Mutating a minibinder against a bacterial ATPase

The target is an ATPase from a Bacteroidota bacterium, possibly just one domain of it.

Target sequence: MGTIKQEHFIKAPAEDIYNALVNPFAIELWSGYPARMSEEEGSEFEIWEGDIAGRNLKFEKNRMIQQEWYFGEQEESSVVTIWLYKEKKGTRIKLEHTHVPDSEMEEMEKGWKRYYFDALKHYFEE

Starting binder: MNPLLIRLLRRFTDPESLLAYLQSLGPSPEVREAIEIVQAVIERRERIAERRRSRRHHRRRAR

A model of the two together, with the target as the first chain:
């Protein structure tokens, strides 16, 4: 199992980025697919027709979102944490994704950049 | 993305409610564009829902 760490920058206020991650309609707009999501601890979610599914663990309004992501049968929960840091020209985003199965590491690393954060950046900046 | 729509998504999570609110506003190019975007999403959701009802539920991706 491995850990993915990434850093991204998006030219948008942290409040709008946070909302784009917890509002299912916003997720649909930037991801292109209906989403199931709510800003409630313990709630389950689905993105990209279930390709990404899990449970929300913790929220810090406009600052941090933490989720368990499901990888089938696995002893350790895979945990995603996204931190938002307000800067003058936008928001710095830090990602940590723990307990990713070794067989999934390369594809997950690329997917975070190519399908998740590049889509979110396009949504705000184009 | 439409700036008005981004702002309204702070207040709305339901596309039908957001559409009704947008339709209550005075006309403008930004409001018209936002309406078109929301209507397109509602239509897409309806097509996806119909397709899912007529398919078996075995399709699942690993991530």
């Amino acid at each position: 199992m491995g850990t993915i760490k990434q850093e991204h920058f998006i030219k948008a206020p942290a409040e709008d980025i946070y909302n784009a991650l917890v509002n299912p309609f916003a997720i649909e707009l930037w991801s292109g697919y209906p989403a199931r999501m709510s800003e409630e601890e313990g709630s389950e979610f689905e993105i990209w027709e279930g390709d990404i599914a899990g449970r929300n663990l913790k929220f810090e309004k406009n600052r941090m979102i933490q989720q368990e992501w499901y990888f089938g049968e696995q002893e350790e929960s895979s945990v995603v944490t996204i931190w938002l840091y307000k800067e003058k020209k936008g928001t710095r985003i830090k990602l940590e994704h723990t307990h990713v199965p070794d067989s999934e590491m390369e594809e997950m690393e690329k997917g975070w950049k190519r399908y998740y954060f590049d889509a979110l950046k396009h949504y705000f900046e184009e | 993305m439409n700036p008005l729509l981004i702002r309204l998504l702070r207040r709305f999570t339901d596309p039908e409610s957001l559409l009704a609110y947008l339709q209550s506003l005075g006309p403008s190019p930004e409001v018209r564009e936002a309406i078109e975007i929301v209507q397109a999403v509602i239509e897409r959701r309806e097509r996806i829902a119909e397709r899912r009802r007529s398919r078996r539920h075995h399709r699942r991706r690993a991530r």

Every structure and every effect on binding described here comes from computation, not experiment.

Problem: Should we prioritize a candidate with T to N at binder position 13 and R to Q at 45? In the template (the best binder so far), T13 rests on target N23, and R45 forms a salt bridge with target E28.

Solution: There is no particular reason to, as predicted binding is about unchanged. Binder N13 only grazes the target, while Q45 hydrogen-bonds to E28, which may make up for the lost salt bridge. The template stays.

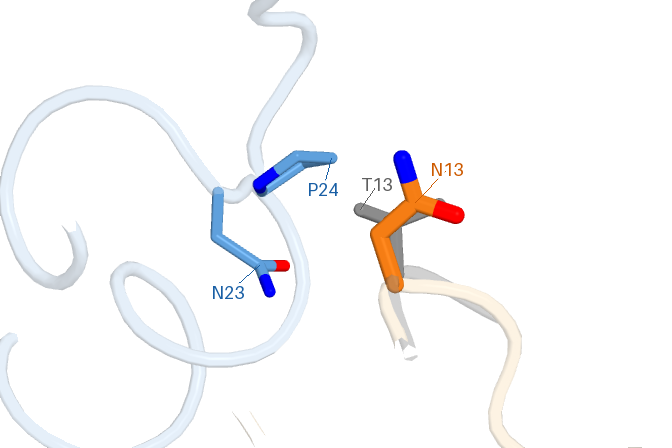
T to N at position 13 near target N23 and P24, with the old side chain gray, the new one orange and target residues blue. In every panel, a dashed line is a polar contact in that particular model; a bond that most other predictions lack is treated as absent in the text.

Problem: Do L to F at position 9 and R to E at 44 make the binder hold more firmly? L9, in the first helix, packs against target F25 and A26 and hydrogen-bonds through its backbone to N19 and N23. R44, in the third, pairs with target E28 and touches G32.

Solution: No, the predicted hold is far weaker, and no reliable pose emerges. The ring may crowd the leucine's site, or the glutamate may repel target E28.

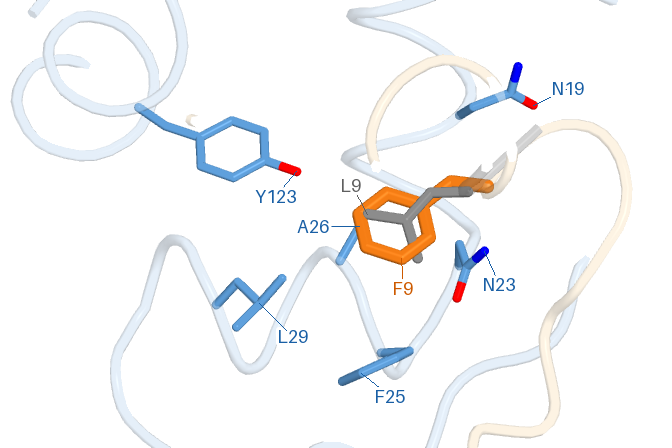
L to F at position 9, with target N19, N23, F25, A26, L29 and Y123.

Problem: Could I to Y at position 6 and R to K at 10 weaken the interaction? I6 lies against target D16, Y123 and F124, while R10 touches target E15 and salt-bridges to D16.

Solution: Yes, the prediction is much worse, and the binder's placement is uncertain. Tyrosine may be too bulky here, and lysine keeps arginine's charge but offers fewer hydrogen bonds. Either could be responsible.

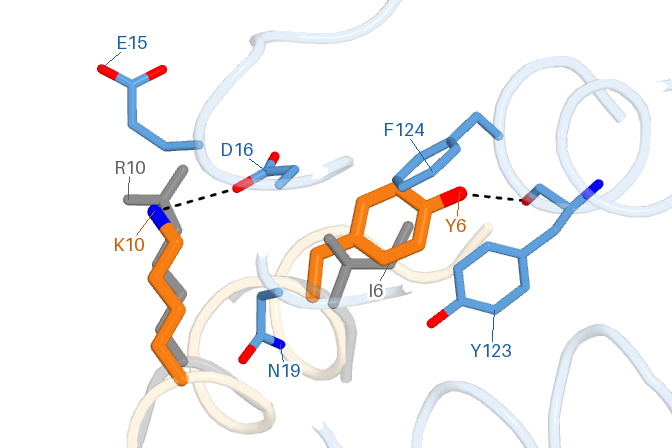
I to Y at position 6 and R to K at 10, with target E15, D16, N19, Y123 and F124.

Problem: Determine whether binding rises after I to V at position 48 and S to A at 54. Both sit in the third helix, where I48 touches target P34 and S54 has no lasting contact.

Solution: No, predicted binding stays about flat. Neither new residue holds a contact, so the one with target P34 appears dispensable.

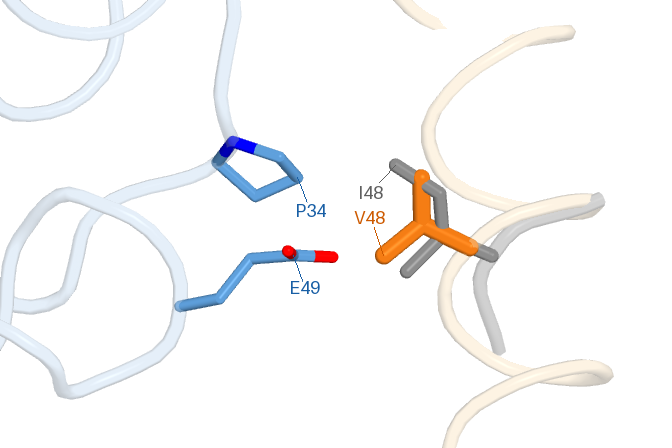
I to V at position 48, with target P34 and E49.

Problem: Would R to Y at position 44 and I to V at 48 help or hurt? R44 meets target E28 and G32, and I48 meets target P34.

Solution: Neither, really, in the prediction. V48 again loses contact, and Y44 skims target E28, G32, Y33 and P34. The salt bridge from 44 seems expendable here, perhaps because binder R45 remains.

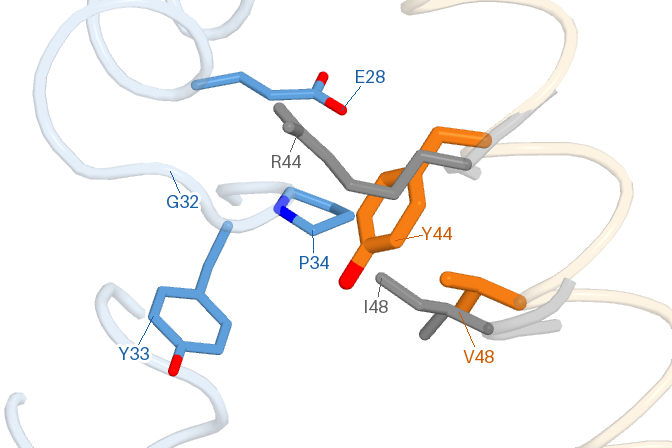
R to Y at position 44 and I to V at 48, with target E28, G32, Y33 and P34.

Problem: Should we prioritize L to H at position 5 with A to R at 62? L5 packs against target L29, while A62, in the binder's tail, has no regular partner.

Solution: No, predicted binding drops sharply, with no dependable pose. Polar histidine plausibly spoils a hydrophobic contact, though the arginine may contribute too.

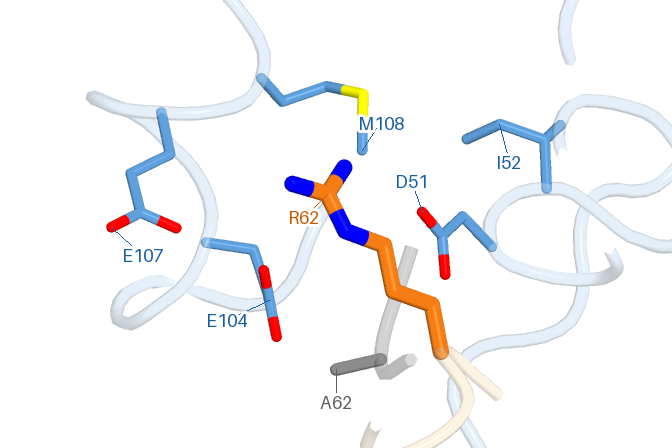
A to R at position 62, with target D51, I52, E104, E107 and M108.

Problem: Do E to R at position 16 and I to K at 37 give a firmer grip? E16, in the second helix, makes no sustained target contact, and I37, in the third, just brushes target L29.

Solution: No, the predicted grip is much looser. Neither new residue engages the target, so the contacts explain little. The added positive charge or lost hydrophobic side chain might unsettle the binder's own fold.

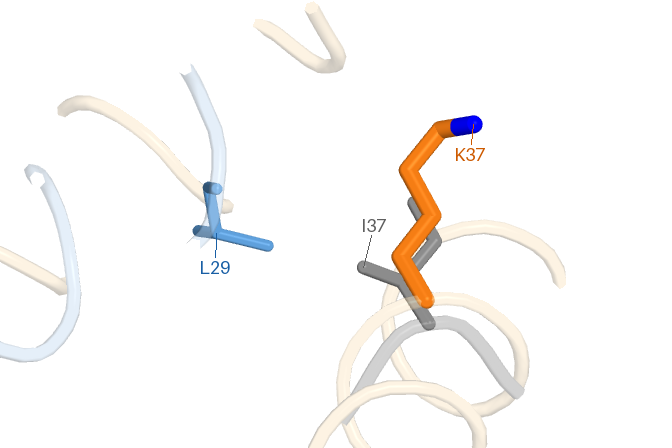
I to K at position 37, with target L29.

Problem: Could R to L at position 44 and R to M at 45 weaken the interaction? Both arginines form salt bridges with target E28, and R44 also touches G32.

Solution: Yes, they are predicted to weaken it greatly. L44 hardly reaches the target, and M45 only packs against E28. Earlier candidates tolerate losing one arginine, so this carboxylate probably needs at least one polar partner.

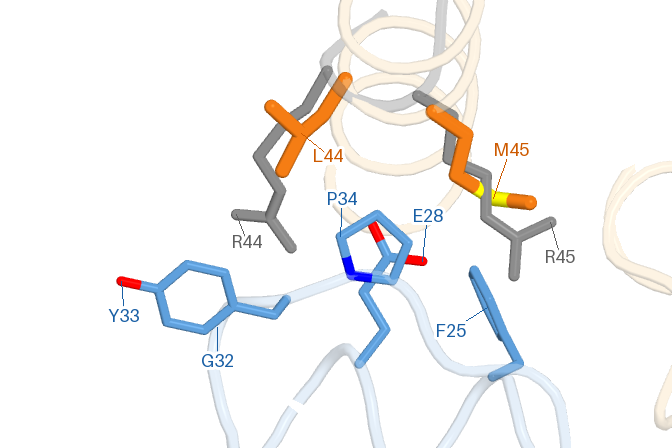
R to L at position 44 and R to M at 45, with target F25, E28, G32, Y33 and P34.

Problem: Determine whether binding rises after R to Q at position 60 and R to L at 61. Neither tail arginine keeps a contact with the target.

Solution: No, computed binding stays about level. The replacements find no partners either, consistent with a loose tail.

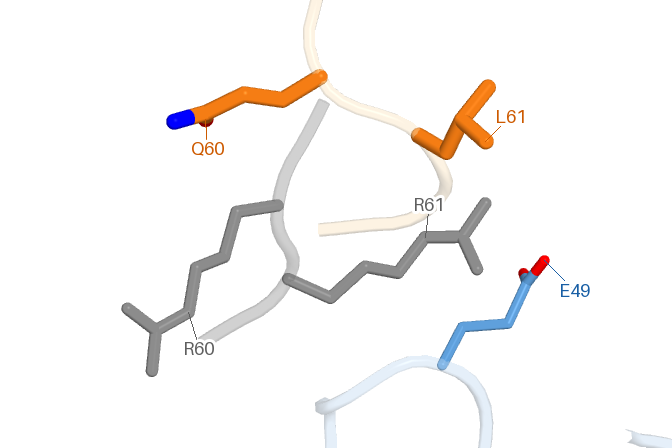
R to Q at position 60 and R to L at 61 near target E49, with the old binder overlaid on the new pose.

Problem: Would M to V at position 1 and R to N at 63 help or hurt? M1 rests on target Y123 and forms backbone hydrogen bonds with Y123 and E126. R63 has no stable contact.

Solution: They hurt predicted binding. V1 keeps the same contacts and N63 adds none, so the cause is unclear. Shorter valine may cover the target's tyrosine less well.

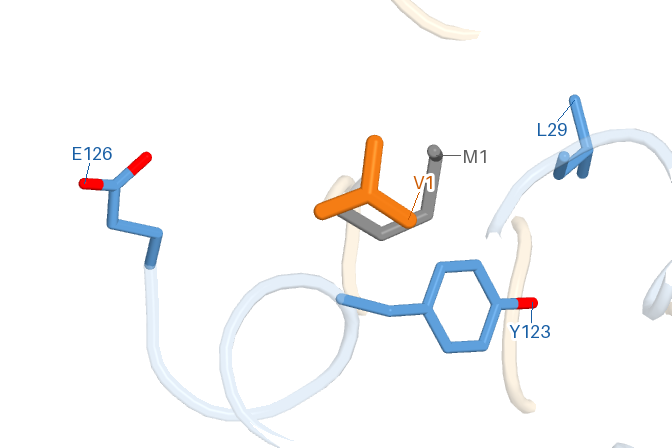
M to V at position 1, with target L29, Y123 and E126.

Problem: Should we prioritize R to E at position 59 with A to W at 62? Neither tail residue has a steady hold on the target.

Solution: Yes, predicted binding rises, and this candidate becomes the template. E59 only grazes target D51, but W62 nestles among target W48, I52, W69, M108, G111, W112, Y115 and Y116. Its large ring suits this hydrophobic, aromatic pocket and likely gives the binder a second anchor.

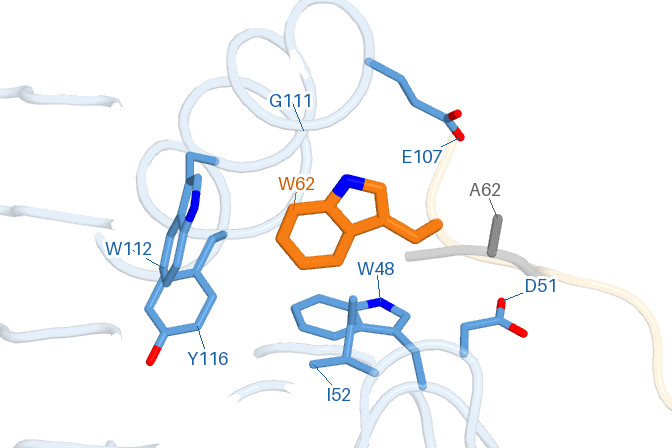
A to W at position 62 among target W48, D51, I52, E107, G111, W112 and Y116, with the old binder overlaid on the new pose.

Problem: Do M to P at position 1 and R to A at 45 bind the target more firmly than the new template? M1 packs and backbone-bonds with target Y123, and R45 lies along target E28 in a salt bridge.

Solution: No, far less firmly, by prediction. Both replacements make only glancing contact, although binder V41 now reaches target L29. Proline constrains the backbone, which may cost the bond to Y123, and alanine cannot hydrogen-bond to E28 as glutamine does.

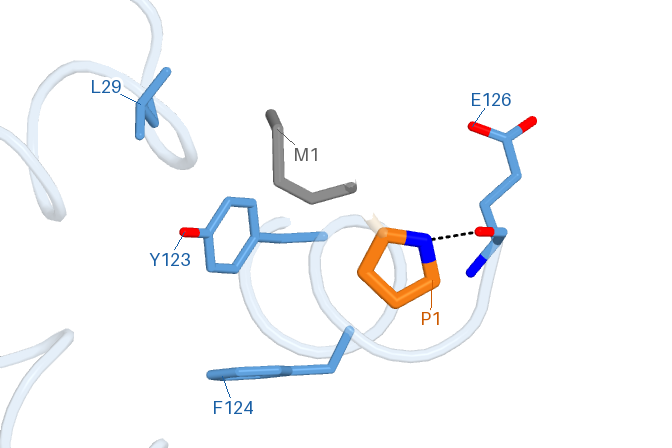
M to P at position 1, with target L29, Y123, F124 and E126.

Problem: Could L to G at position 9 and R to K at 44 weaken the interaction? L9 covers target F25 and A26 and bonds to N19 and N23, while R44 meets target E28 and G32.

Solution: Yes, a large loss is predicted. G9 retains only the backbone bond to N23, and K44 trades E28 for target Y33 and the G32 backbone. Binder I6, T13 and V38 also lose contacts, though R10 gains one. Glycine probably leaves a gap and loosens the helix.

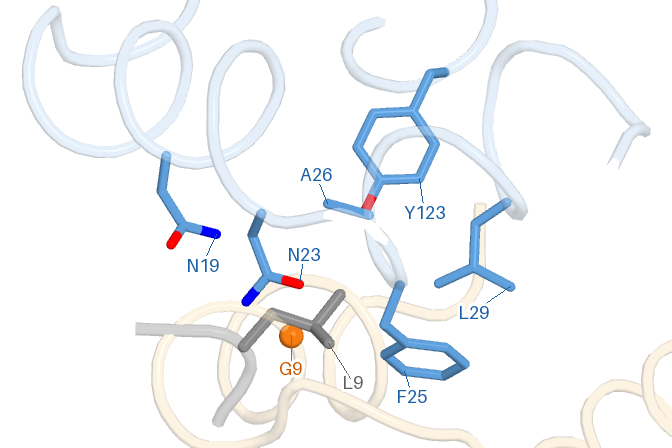
L to G at position 9, with target N19, N23, F25, A26, L29 and Y123.

Problem: Determine whether binding rises after L to G at position 9 and H to R at 58. L9 sits on target F25 and A26, while H58 skims target E49, G50 and D51.

Solution: No, predicted binding falls steeply. R58 hydrogen-bonds to target E49 and salt-bridges to D51, and other arginines gain contacts, but G9 scarcely touches the target, and binder M1, I6 and F12 each lose an interaction. Two large losses with glycine suggest that the leucine matters.

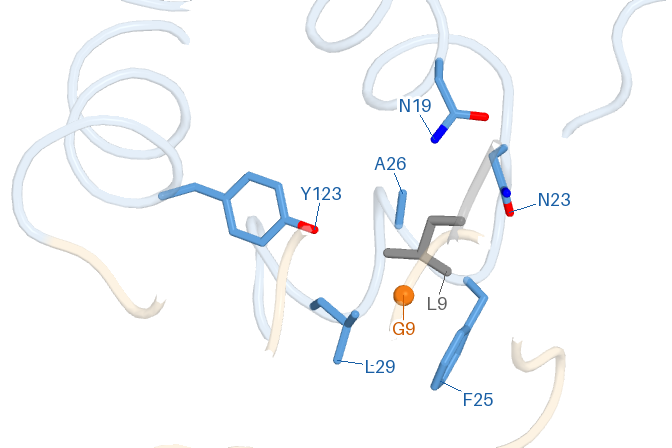
L to G at position 9, again with target N19, N23, F25, A26, L29 and Y123.

Problem: Would L to D at position 5 and R to Q at 52 help or hurt? L5 touches target L29, and R52, in the third helix, salt-bridges to target E49.

Solution: They hurt predicted binding badly, leaving no trustworthy pose. As with histidine, a polar group may be a poor match for target L29, though losing the salt bridge could matter too.

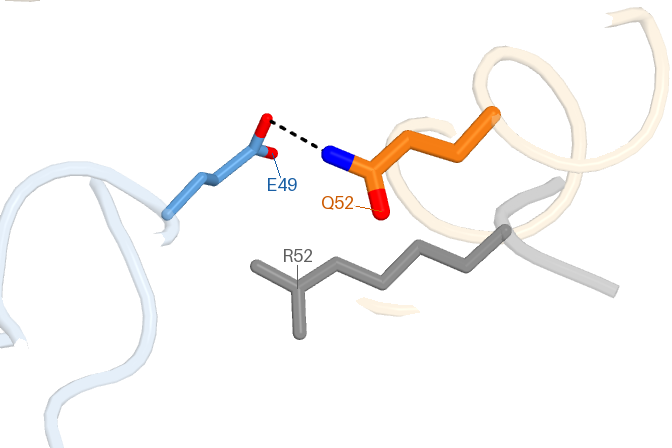
R to Q at position 52, with target E49.

Problem: Should we prioritize R to A at position 53 with W to A at 62? R53 has no consistent target contact, and W62 occupies the target's aromatic pocket.

Solution: No, predicted binding falls. Neither alanine engages, the pose shifts, and binder V41, R45 and R61 lose some packing. Since E59 is still present, this points to tryptophan as the source of the earlier gain.

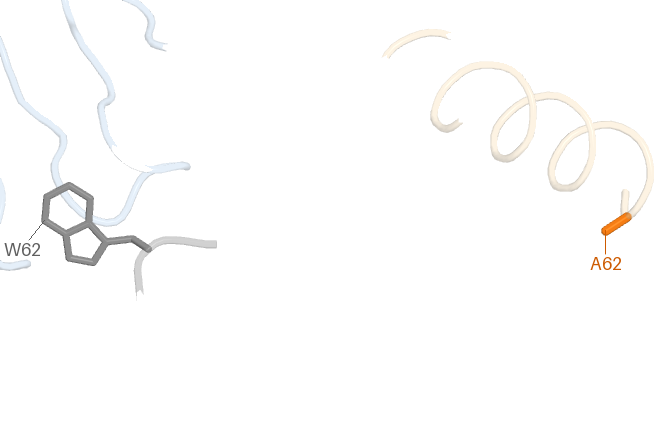
W to A at position 62, with the old binder overlaid on the new pose and no target residue near enough to draw.

Problem: Do L to V at position 18 and E to R at 59 give a firmer hold? L18, in the second helix, packs against target F25, and E59 brushes target D51.

Solution: Yes, the predicted hold is firmer, and this candidate becomes the template. V18 still touches F25, while R59 has no lasting contact, so the contacts leave the gain unexplained. Removing a negative charge near the target's aspartate may help, or valine may fit better.

That candidate is the best overall, with a confidently modelled interface and predicted binding far better than the start. Position 59 is back to arginine, leaving just L to V at 18 and A to W at 62.

Final binder: MNPLLIRLLRRFTDPESVLAYLQSLGPSPEVREAIEIVQAVIERRERIAERRRSRRHHRRRWR

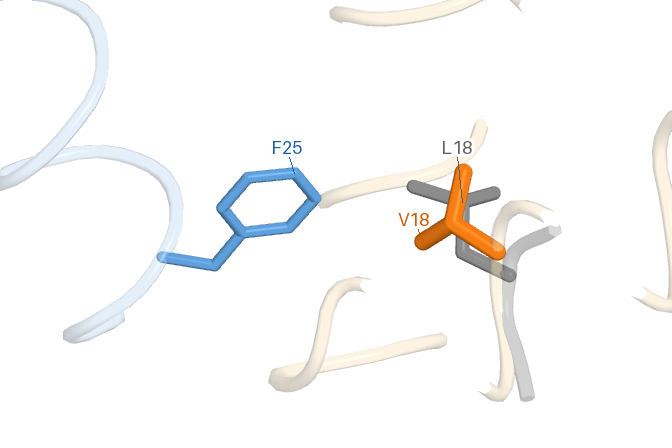
L to V at position 18, with target F25.



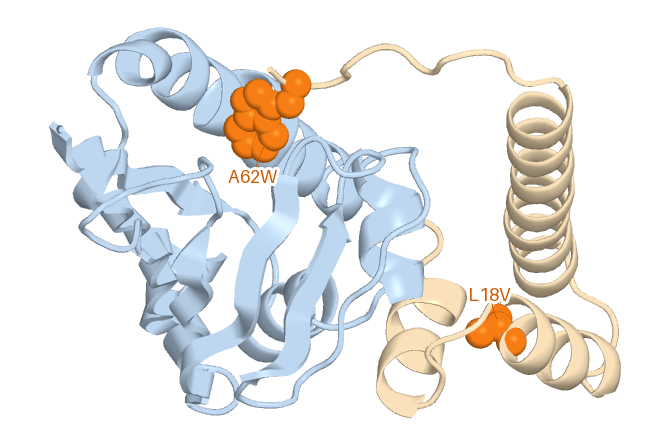
The final complex, with the target pale blue, the binder pale orange and side chains that differ from the start as orange spheres.

The predictions favor two hydrophobic anchors. At one, binder M1, L5, I6 and L9 cover target F25, A26, L29, Y123 and F124, with P15, V18, V38 and V41 also gathered around F25. At the other, binder W62 fills the pocket lined by target W48, W69, Y115 and Y116.

They also favor positive or hydrogen-bonding partners for the target's acidic residues: binder R10 for D16, R44 and R45 for E28, R51 for E49, and R60 for D51. Although every mutation comes in a pair, the results argue against polar residues at binder position 5, bulky rings at 6 or 9, glycine at 9, valine or proline at 1, alanine at 62, combining R16 with K37, and leaving target E28 without a polar partner.